The site on this Streptococcus ABC transporter ATP-binding protein posed a mixed chemical problem: a largely helical patch of leucine, isoleucine, alanine and methionine, interspersed with charged and polar side chains. A binder had to cover the greasy surface while accommodating groups that prefer water.

Target sequence: MVVLGGQDLIGRSYISLSQGEKQLLLIARSLMEKPELLILDEATSGLDLFARERLLDQIGKITQMNQAPTILYVTHHVEEITAAMDHVLLLKEGQIIAQGPKKEIFQKEVMDRFYPQPVELIELGEDRYFIKVEVRSS

The starting binder was a 116-residue nanobody: EVQLQASGGGLVQAGGSLRLSCAASRSISGLLPMGWYRQAPGKQRELVASILLDDGKYYPDSVKGRFAISRDNAENTVYLQMNSLKPEDTAVYYCNTYDGDLEEFWGQGTQVTVSS

Predicted starting complex, target first:
């Protein structure tokens, strides 16, 4: 289940670990305890595009593990919701706007209720989405 | 791919010590956490020690102060020193790790039997 509500992720030596590598280390440490639930809150914060995509791919691999935990991925960015993530919960001002299968949630009508102004919902293939703010003439 | 080889188990009397070894098929400096688990008959496998790339170490209360994890990067090996062994420590001990892609790898088990 992915929670979208309102935002914040790499070296050789342990002293020079990148932010992405630090996030990966923290995730691996959590997996050692074999949790039933793993909460990733803004796990890609501070990562460049390539580091972000690499971390998202690695998170997807967790879902394929034997006895994989349930993952609750919290983000402000719709484009971080990969094909490995199948349910979405939209939170706005502490209230649930919508929840359910990703395809049912990523509809223009739902996105227009969630965002403060009209948006264009763009499907990027491979079950990924992008939100573009509609430009206003004025 | 990482292959892990656990060894060093055996029969020991209560109060005794054993040292387990987990040799990795490639450099352990590229492996994220490494850990030791144990599983007694009819029980779930439980974590008994872990060591992170930055040498952070964790032990559950049941073994804290008696077990010590360490690693030797030159030998690609992680060790578990087990002191003051009790009959309830009897189990098959397994090592595991994650690589940089978060893939999980397990070693075969080594039997530890602690007699009273």
């Amino acid at each position: 289940m992915v929670v979208l509500g309102g935002q914040d992720l790499i070296g050789r030596s342990y002293i020079s670990l990148s932010q992405g590598e630090k996030q990966l280390l923290l995730i691996a440490r959590s997996l050692m305890e074999k949790p039933e639930l793993l909460i990733l809150d803004e796990a890609t914060s501070g990562l460049d595009l390539f580091a972000r995509e690499r971390l998202l791919d690695q998170i997807g691999k967790i879902t394929q593990m034997n006895q994989a935990p349930t993952i609750l991925y919290v983000t402000h960015h719709v484009e971080e919701i990969t094909a490995a993530m199948d349910h979405v919960l939209l939170l706005k001002e502490g209230q649930i706007i919508a929840q359910g299968p990703k395809k049912e949630i990523f509809q223009k009508e739902v996105m227009d209720r969630f965002y403060p102004q009209p948006v264009e919902l763009i499907e990027l293939g491979e079950d990924r989405y992008f939100i573009k703010v509609e430009v206003r003439s004025s | 791919e990482v292959q892990l080889q656990a060894s060093g188990g055996g029969l020991v009397q209560a109060g005794g010590s054993l040292r387990l070894s987990c040799a990795a098929s490639r450099s352990i400096s590229g492996l994220l956490p490494m850990g030791w688990y144990r599983q007694a008959p009819g029980k779930q496998r439980e974590l008994v020690a872990s060591i992170l790339l930055d040498d952070g170490k964790y032990y559950p209360d049941s073994v804290k102060g008696r077990f010590a994890i360490s690693r030797d990067n030159a030998e690609n090996t992680v060790y578990l020193q087990m002191n003051s062994l009790k009959p309830e420590d009897t189990a098959v001990y397994y090592c595991n790790t994650y690589d940089g892609d978060l893939e999980e790898f397990w070693g075969q088990g080594t039997q530890v039997t602690v007699s009273s």

All structures and binding effects described here were predicted by computation, and none was measured. Numbering runs sequentially along each chain and follows no antibody scheme. Each variant was built on, and compared with, the best design so far, called the parent sequence.

## Variant 1: G35V, L52V, L53N

The mutations examined first were G35V, L52V and L53N: predicted binding worsened greatly. In the parent, L52 of CDR2 rested against target L25 and R29, while G35 and L53 only grazed the surface. No reliable pose emerged, and the three effects could not be separated.

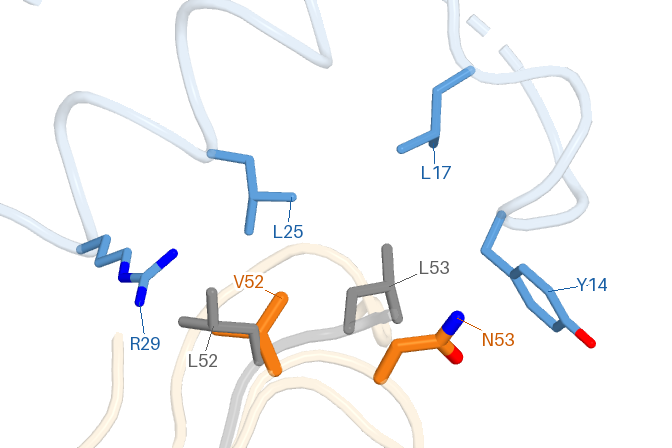
L53N and L52V overlaid on the parent pose near target L25 and R29, with old side chains gray, new ones orange and target residues blue. Only one of the repeated predictions is pictured each time, with dashes for its possible hydrogen bonds; the text counts only contacts that most of the models share.

## Variant 2: E104W

The effect of E104W on predicted engagement was a sharp reduction. E104 in CDR3 had formed a salt bridge with target K34. Tryptophan cannot supply that charge, which may explain why no convincing complex formed.

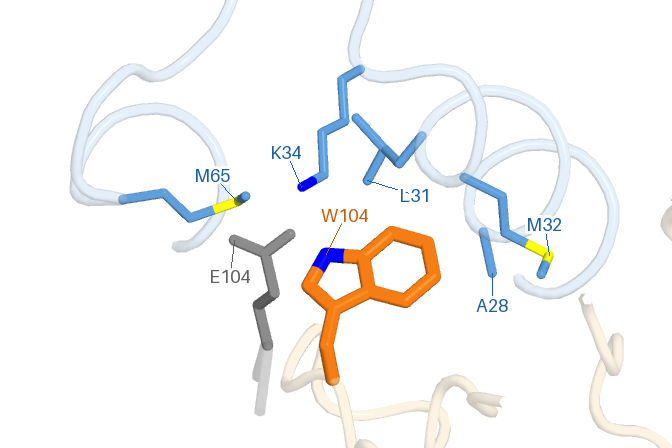
E104W with target L31, M32 and K34.

## Variant 3: L102Y

Summary for L102Y: a predicted setback. This CDR3 leucine had nestled among target L24, A28, Q58 and I62. The variant's placement was uncertain, but a larger, hydroxyl-bearing ring plausibly fitted that mostly nonpolar patch poorly.

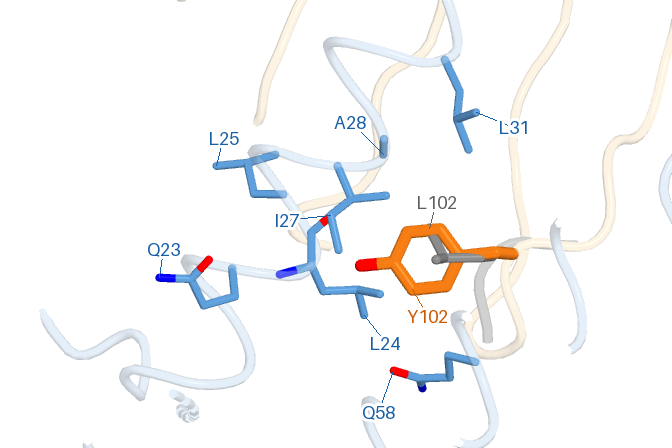
L102Y overlaid on the parent pose near target L24, A28 and Q58.

## Variant 4: L102G

When L102G was made, modelled binding fell steeply, leaving no dependable pose. Glycine offered no side chain to bury against target L24, A28 and I62, and probably loosened the loop as well.

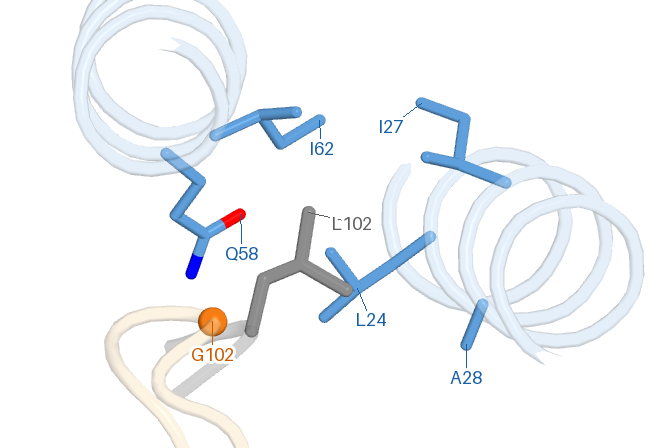
L102G overlaid on the parent pose near target L24, A28 and I62.

## Variant 5: M34Y, D101S

Under M34Y and D101S, predicted affinity went down. Binder M34 had only brushed target M32, as D101 had target Q58 and K61. These faint contacts did not explain the decline, and the variant could not be placed reliably.

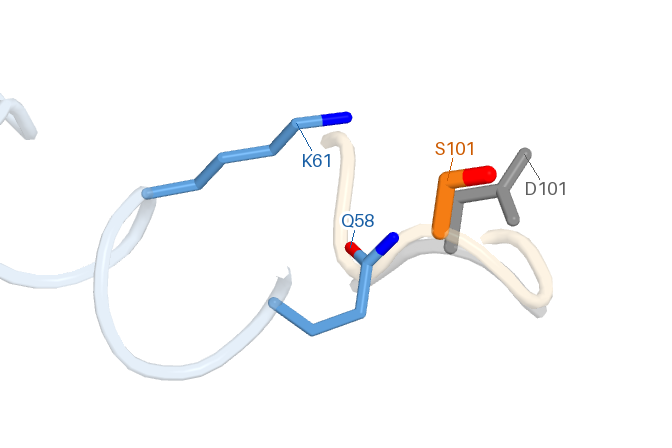
D101S with target Q58 and K61.

## Variant 6: Y98L, E103W

With Y98L and E103W, the modelled association seemed to deteriorate severely. Y98 in CDR3 had covered target L31 and M32 and hydrogen-bonded to K34, whereas binder E103 had no lasting contact. The lost ring or the added bulk could have mattered, but no trustworthy pose was available.

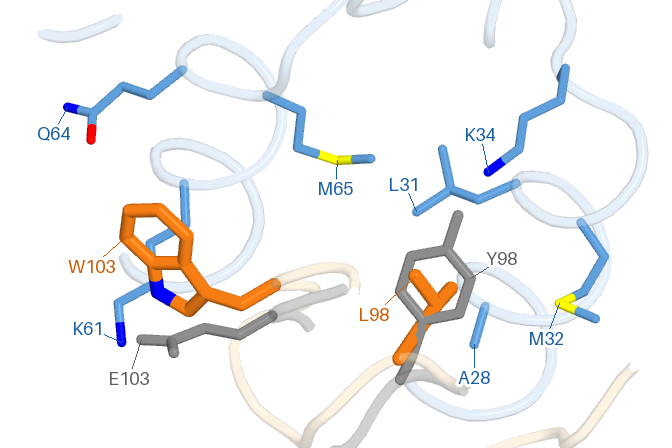
Y98L and E103W overlaid on the parent pose near target L31, M32, K34 and K61.

## Variant 7: G56A, K57R, E103R

Next came G56A, K57R and E103R: predicted binding improved. None of these positions touched the target consistently before or after, so contacts did not explain the gain. All three mutations entered the parent sequence.

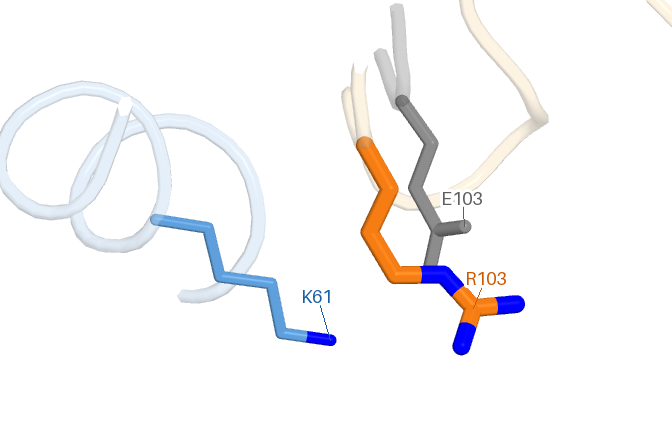
E103R with target K61.

## Variant 8: P33A

The effect of P33A on computed engagement was an improvement. The CDR1 proline had touched target A28 and M32. Alanine kept only M32, and binder L53 lost its packing against target L25. With contact reduced, the benefit perhaps came from a less constrained backbone. P33A was carried forward.

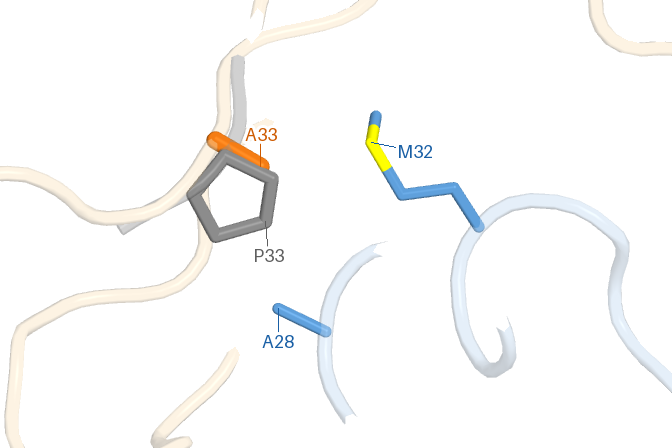
P33A with target A28 and M32.

## Variant 9: L53F, N96V, L102I

Summary for L53F, N96V and L102I: a large predicted setback. Binder L53 and N96 had been marginal contacts, while L102 lay against target L24, I27, A28, Q58 and I62. Isoleucine branches nearer the backbone and might have spoiled that fit, but with three mutations and no credible pose the cause stayed open.

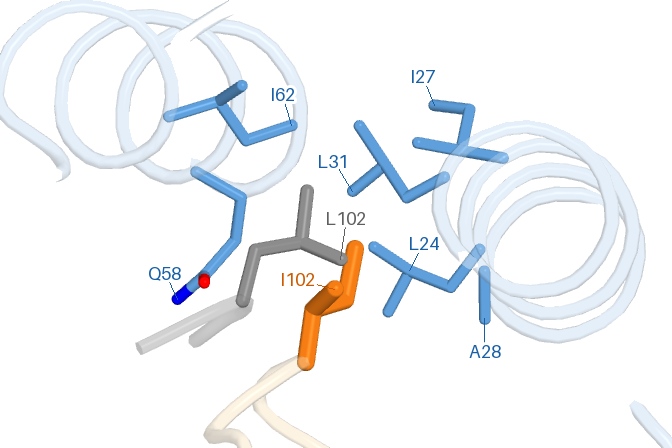
L102I with target L24, I27, A28, Q58 and I62.

## Variant 10: L52R

When L52R was introduced, expected binding dropped sharply. The leucine had leaned on target R29, so arginine would probably have brought two positive charges together. No well-defined complex was obtained.

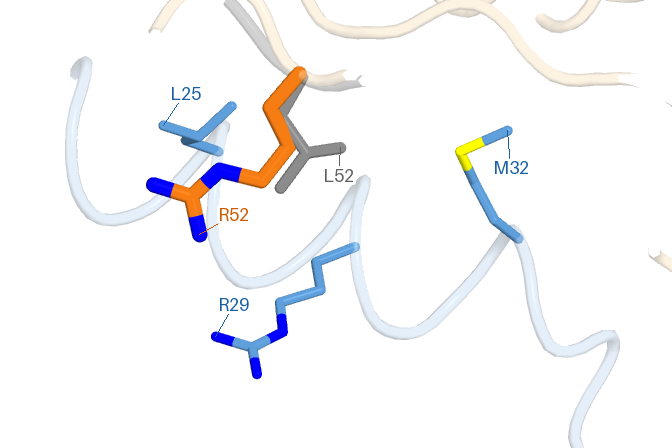
L52R overlaid on the parent pose near target L25, R29 and M32.

## Variant 11: L52K, D54G, L102I

Under L52K, D54G and L102I, computed affinity fell far below the parent's. The mutations put a positive charge at the position facing target R29, removed a side chain resting on target L25 and reshaped a central CDR3 contact. Any could have contributed, and the pose was unresolved.

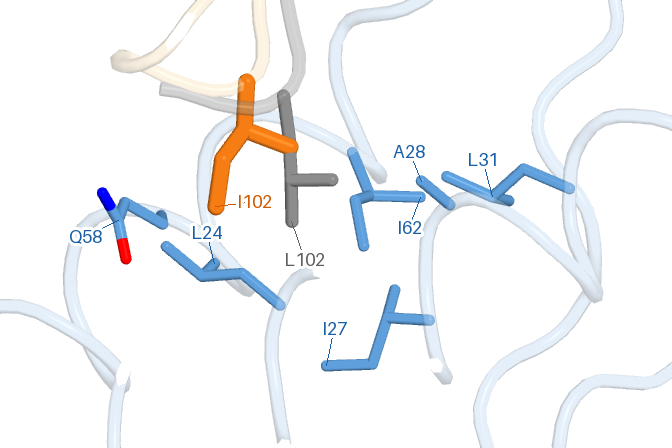
L102I overlaid on the parent pose near target L24, I27, A28 and I62.

## Variant 12: L52W

With L52W, the predicted association appeared to weaken greatly. Tryptophan reached target A28 and M32 in addition to R29, but binder Y58 lost its contact with R29. The large ring may have disturbed neighbouring packing even as it touched more of the target.

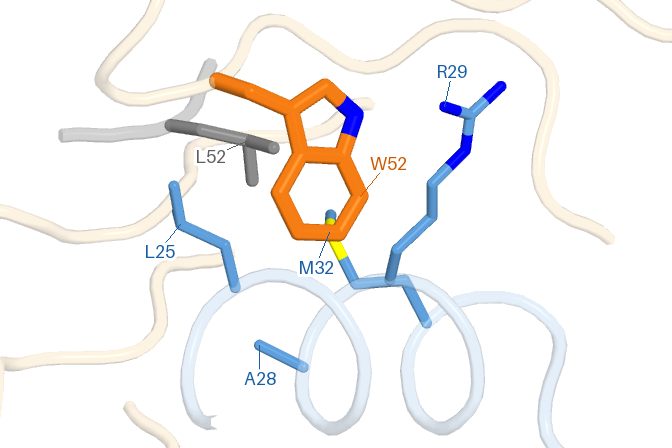
L52W with target A28, R29 and M32.

## Variant 13: Y58D, Y98F

The pair examined here was Y58D and Y98F: predicted binding improved. F98 gave up the hydrogen bond to target K34, kept L31 and M32, and added M65, a nonpolar setting that plausibly suited phenylalanine. Position 58 traded packing against target R29 for a like charge near target E33, ordinarily a cost, and binder S50 lost its packing against target M32. Neither mutation was tested alone, and both joined the parent sequence.

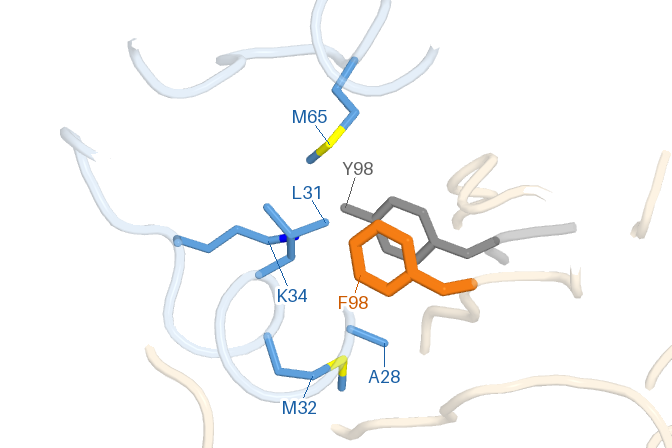
Y98F with target L31, M32, K34 and M65.

## Variant 14: S29E, L102P

S29E and L102P left predicted engagement comparable to the parent's. Position 29 made no steady contact either way. The pose shifted, with P102 leaving target L24, I27 and A28, keeping Q58 and I62, and reaching M65. Binder D101 exchanged its hydrogen bond to target Q58 for packing against K61. The new contacts may have offset the losses, but the parent was retained.

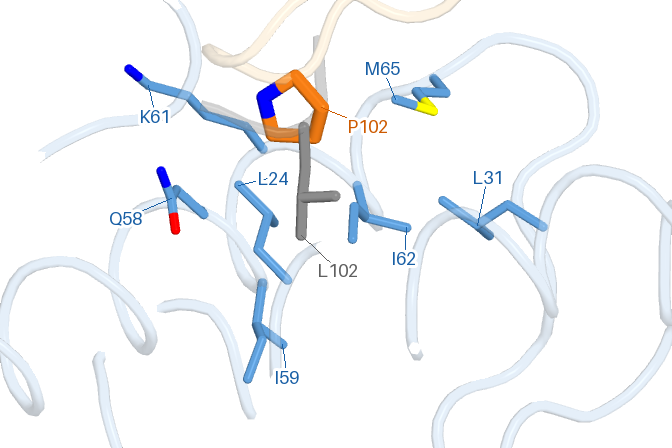
L102P with target Q58, I62 and M65.

## Variant 15: G35L, L53M, D55I

Summary for G35L, L53M and D55I: a major predicted setback. G35 had skimmed target M32, L53 had rested on target I15, and D55 had no stable partner. Crowding at position 35 was one possible cause, unconfirmed without a reliable pose.

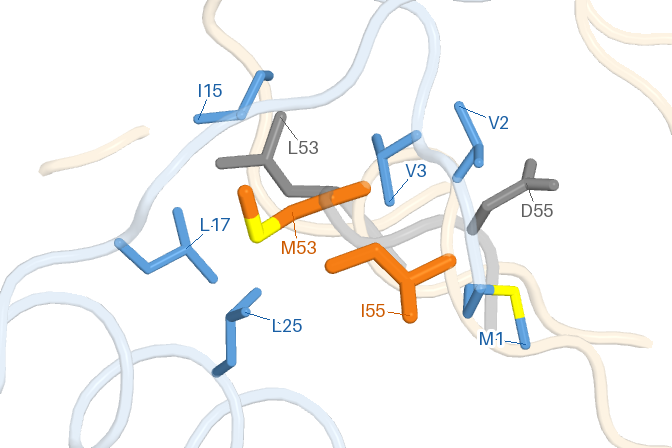
L53M and D55I overlaid on the parent pose near target I15, L17 and L25.

## Variant 16: G35N, S50Y

When G35N and S50Y were made, modelled binding went down. Both new side chains pressed against target M32, which the old ones had only grazed, and Y50 also reached R29. Binder D54 and F98 gained target L17 and A28, respectively. However, binder A33 and Y37 lost their packing against M32, and L52 against R29, suggesting that the added bulk displaced existing contacts.

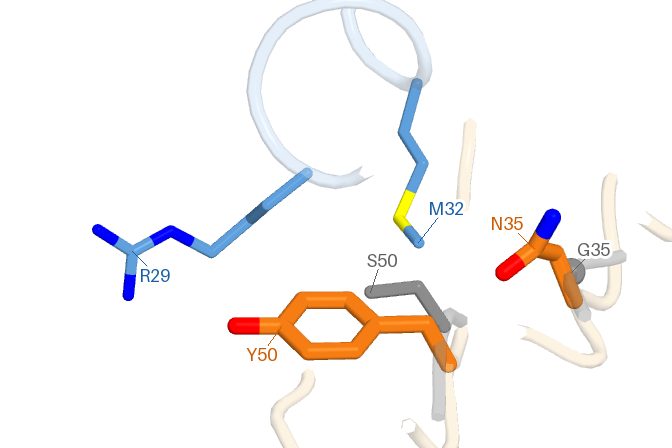
S50Y and G35N with target R29 and M32.

## Variant 17: N96V

Under N96V, predicted affinity declined. Valine lost the asparagine's light contacts with target M32 and K34. Binder S50 gained packing against M32, but D101 lost its hydrogen bond to target Q58, so the cost may have come indirectly through the shape of CDR3.

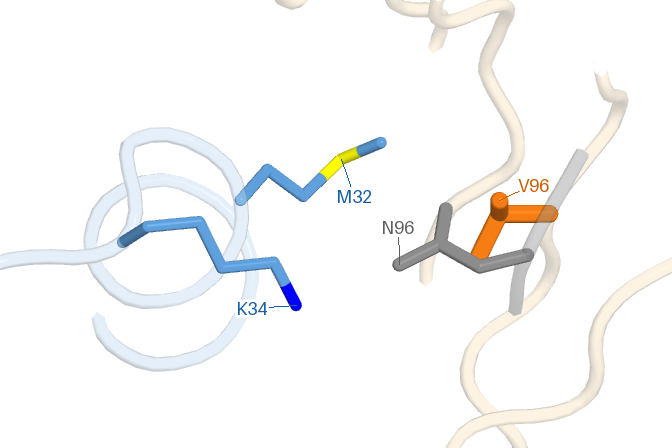
N96V with target M32 and K34.

## Variant 18: L32Y, G100L

With L32Y and G100L, the computed association seemed to deteriorate. Binder position 32 moved from target L24 and A28 to L24 and L25. L100 merely brushed target L24 and lacked glycine's backbone hydrogen bond to target Q58, which binder L102 also stopped contacting. A poorer fit around Q58 was plausible, although neither mutation was isolated.

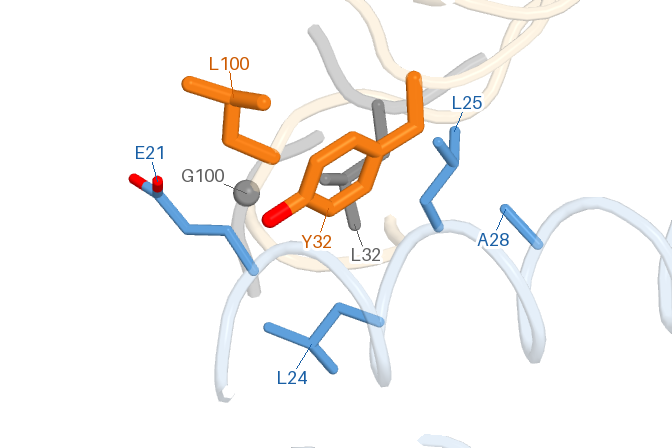
L32Y and G100L with target L24, L25 and A28.

## The resulting design

Variant 13 was the best overall, carrying P33A, G56A, K57R, Y58D, Y98F and E103R. Its predicted binding was far better than the starting design's, with moderate confidence in the modelled interface.

Final sequence: EVQLQASGGGLVQAGGSLRLSCAASRSISGLLAMGWYRQAPGKQRELVASILLDDARDYPDSVKGRFAISRDNAENTVYLQMNSLKPEDTAVYYCNTFDGDLREFWGQGTQVTVSS

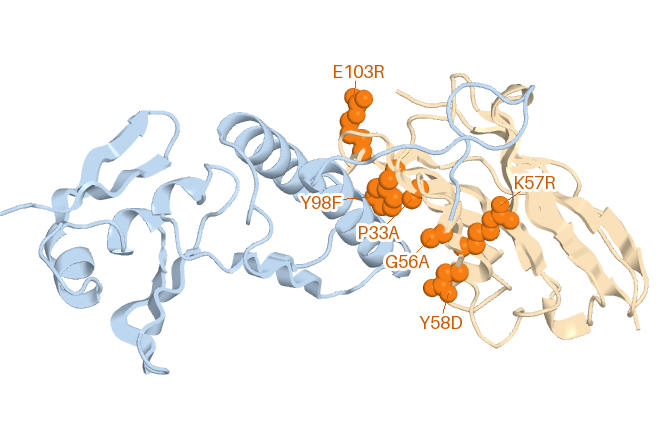
The whole final complex, with the target pale blue, the binder pale orange and side chains that differ from the start as orange spheres.

## What the target wanted

The predictions favored a nonpolar centre built from modest side chains. Binder L32 and L102 covered target L24 and A28, with L102 extending to I27, Q58 and I62. Binder A33, Y37, L47 and the aromatic F98 surrounded target M32. In CDR2, L52 met target L25 and R29, and L53 met target I15.

Polar partners completed the interface. The acidic binder residues E104 and D101 paired with target K34 and K61, respectively, and binder W106 lay against K34. The G100 backbone and D101 hydrogen-bonded to target Q58, and Y37 to the backbone of target M32.

The predictions disfavored arginine or tryptophan at binder position 52, valine at 96, tryptophan in place of the acid at 104, and glycine or tyrosine at 102, although proline there was tolerated alongside S29E in a shifted pose. Every variant that enlarged G35 or G100 also fared worse, always with other mutations present. Overall, the models favored preserving the close nonpolar fit and its polar anchors over adding bulk to reach more of the target.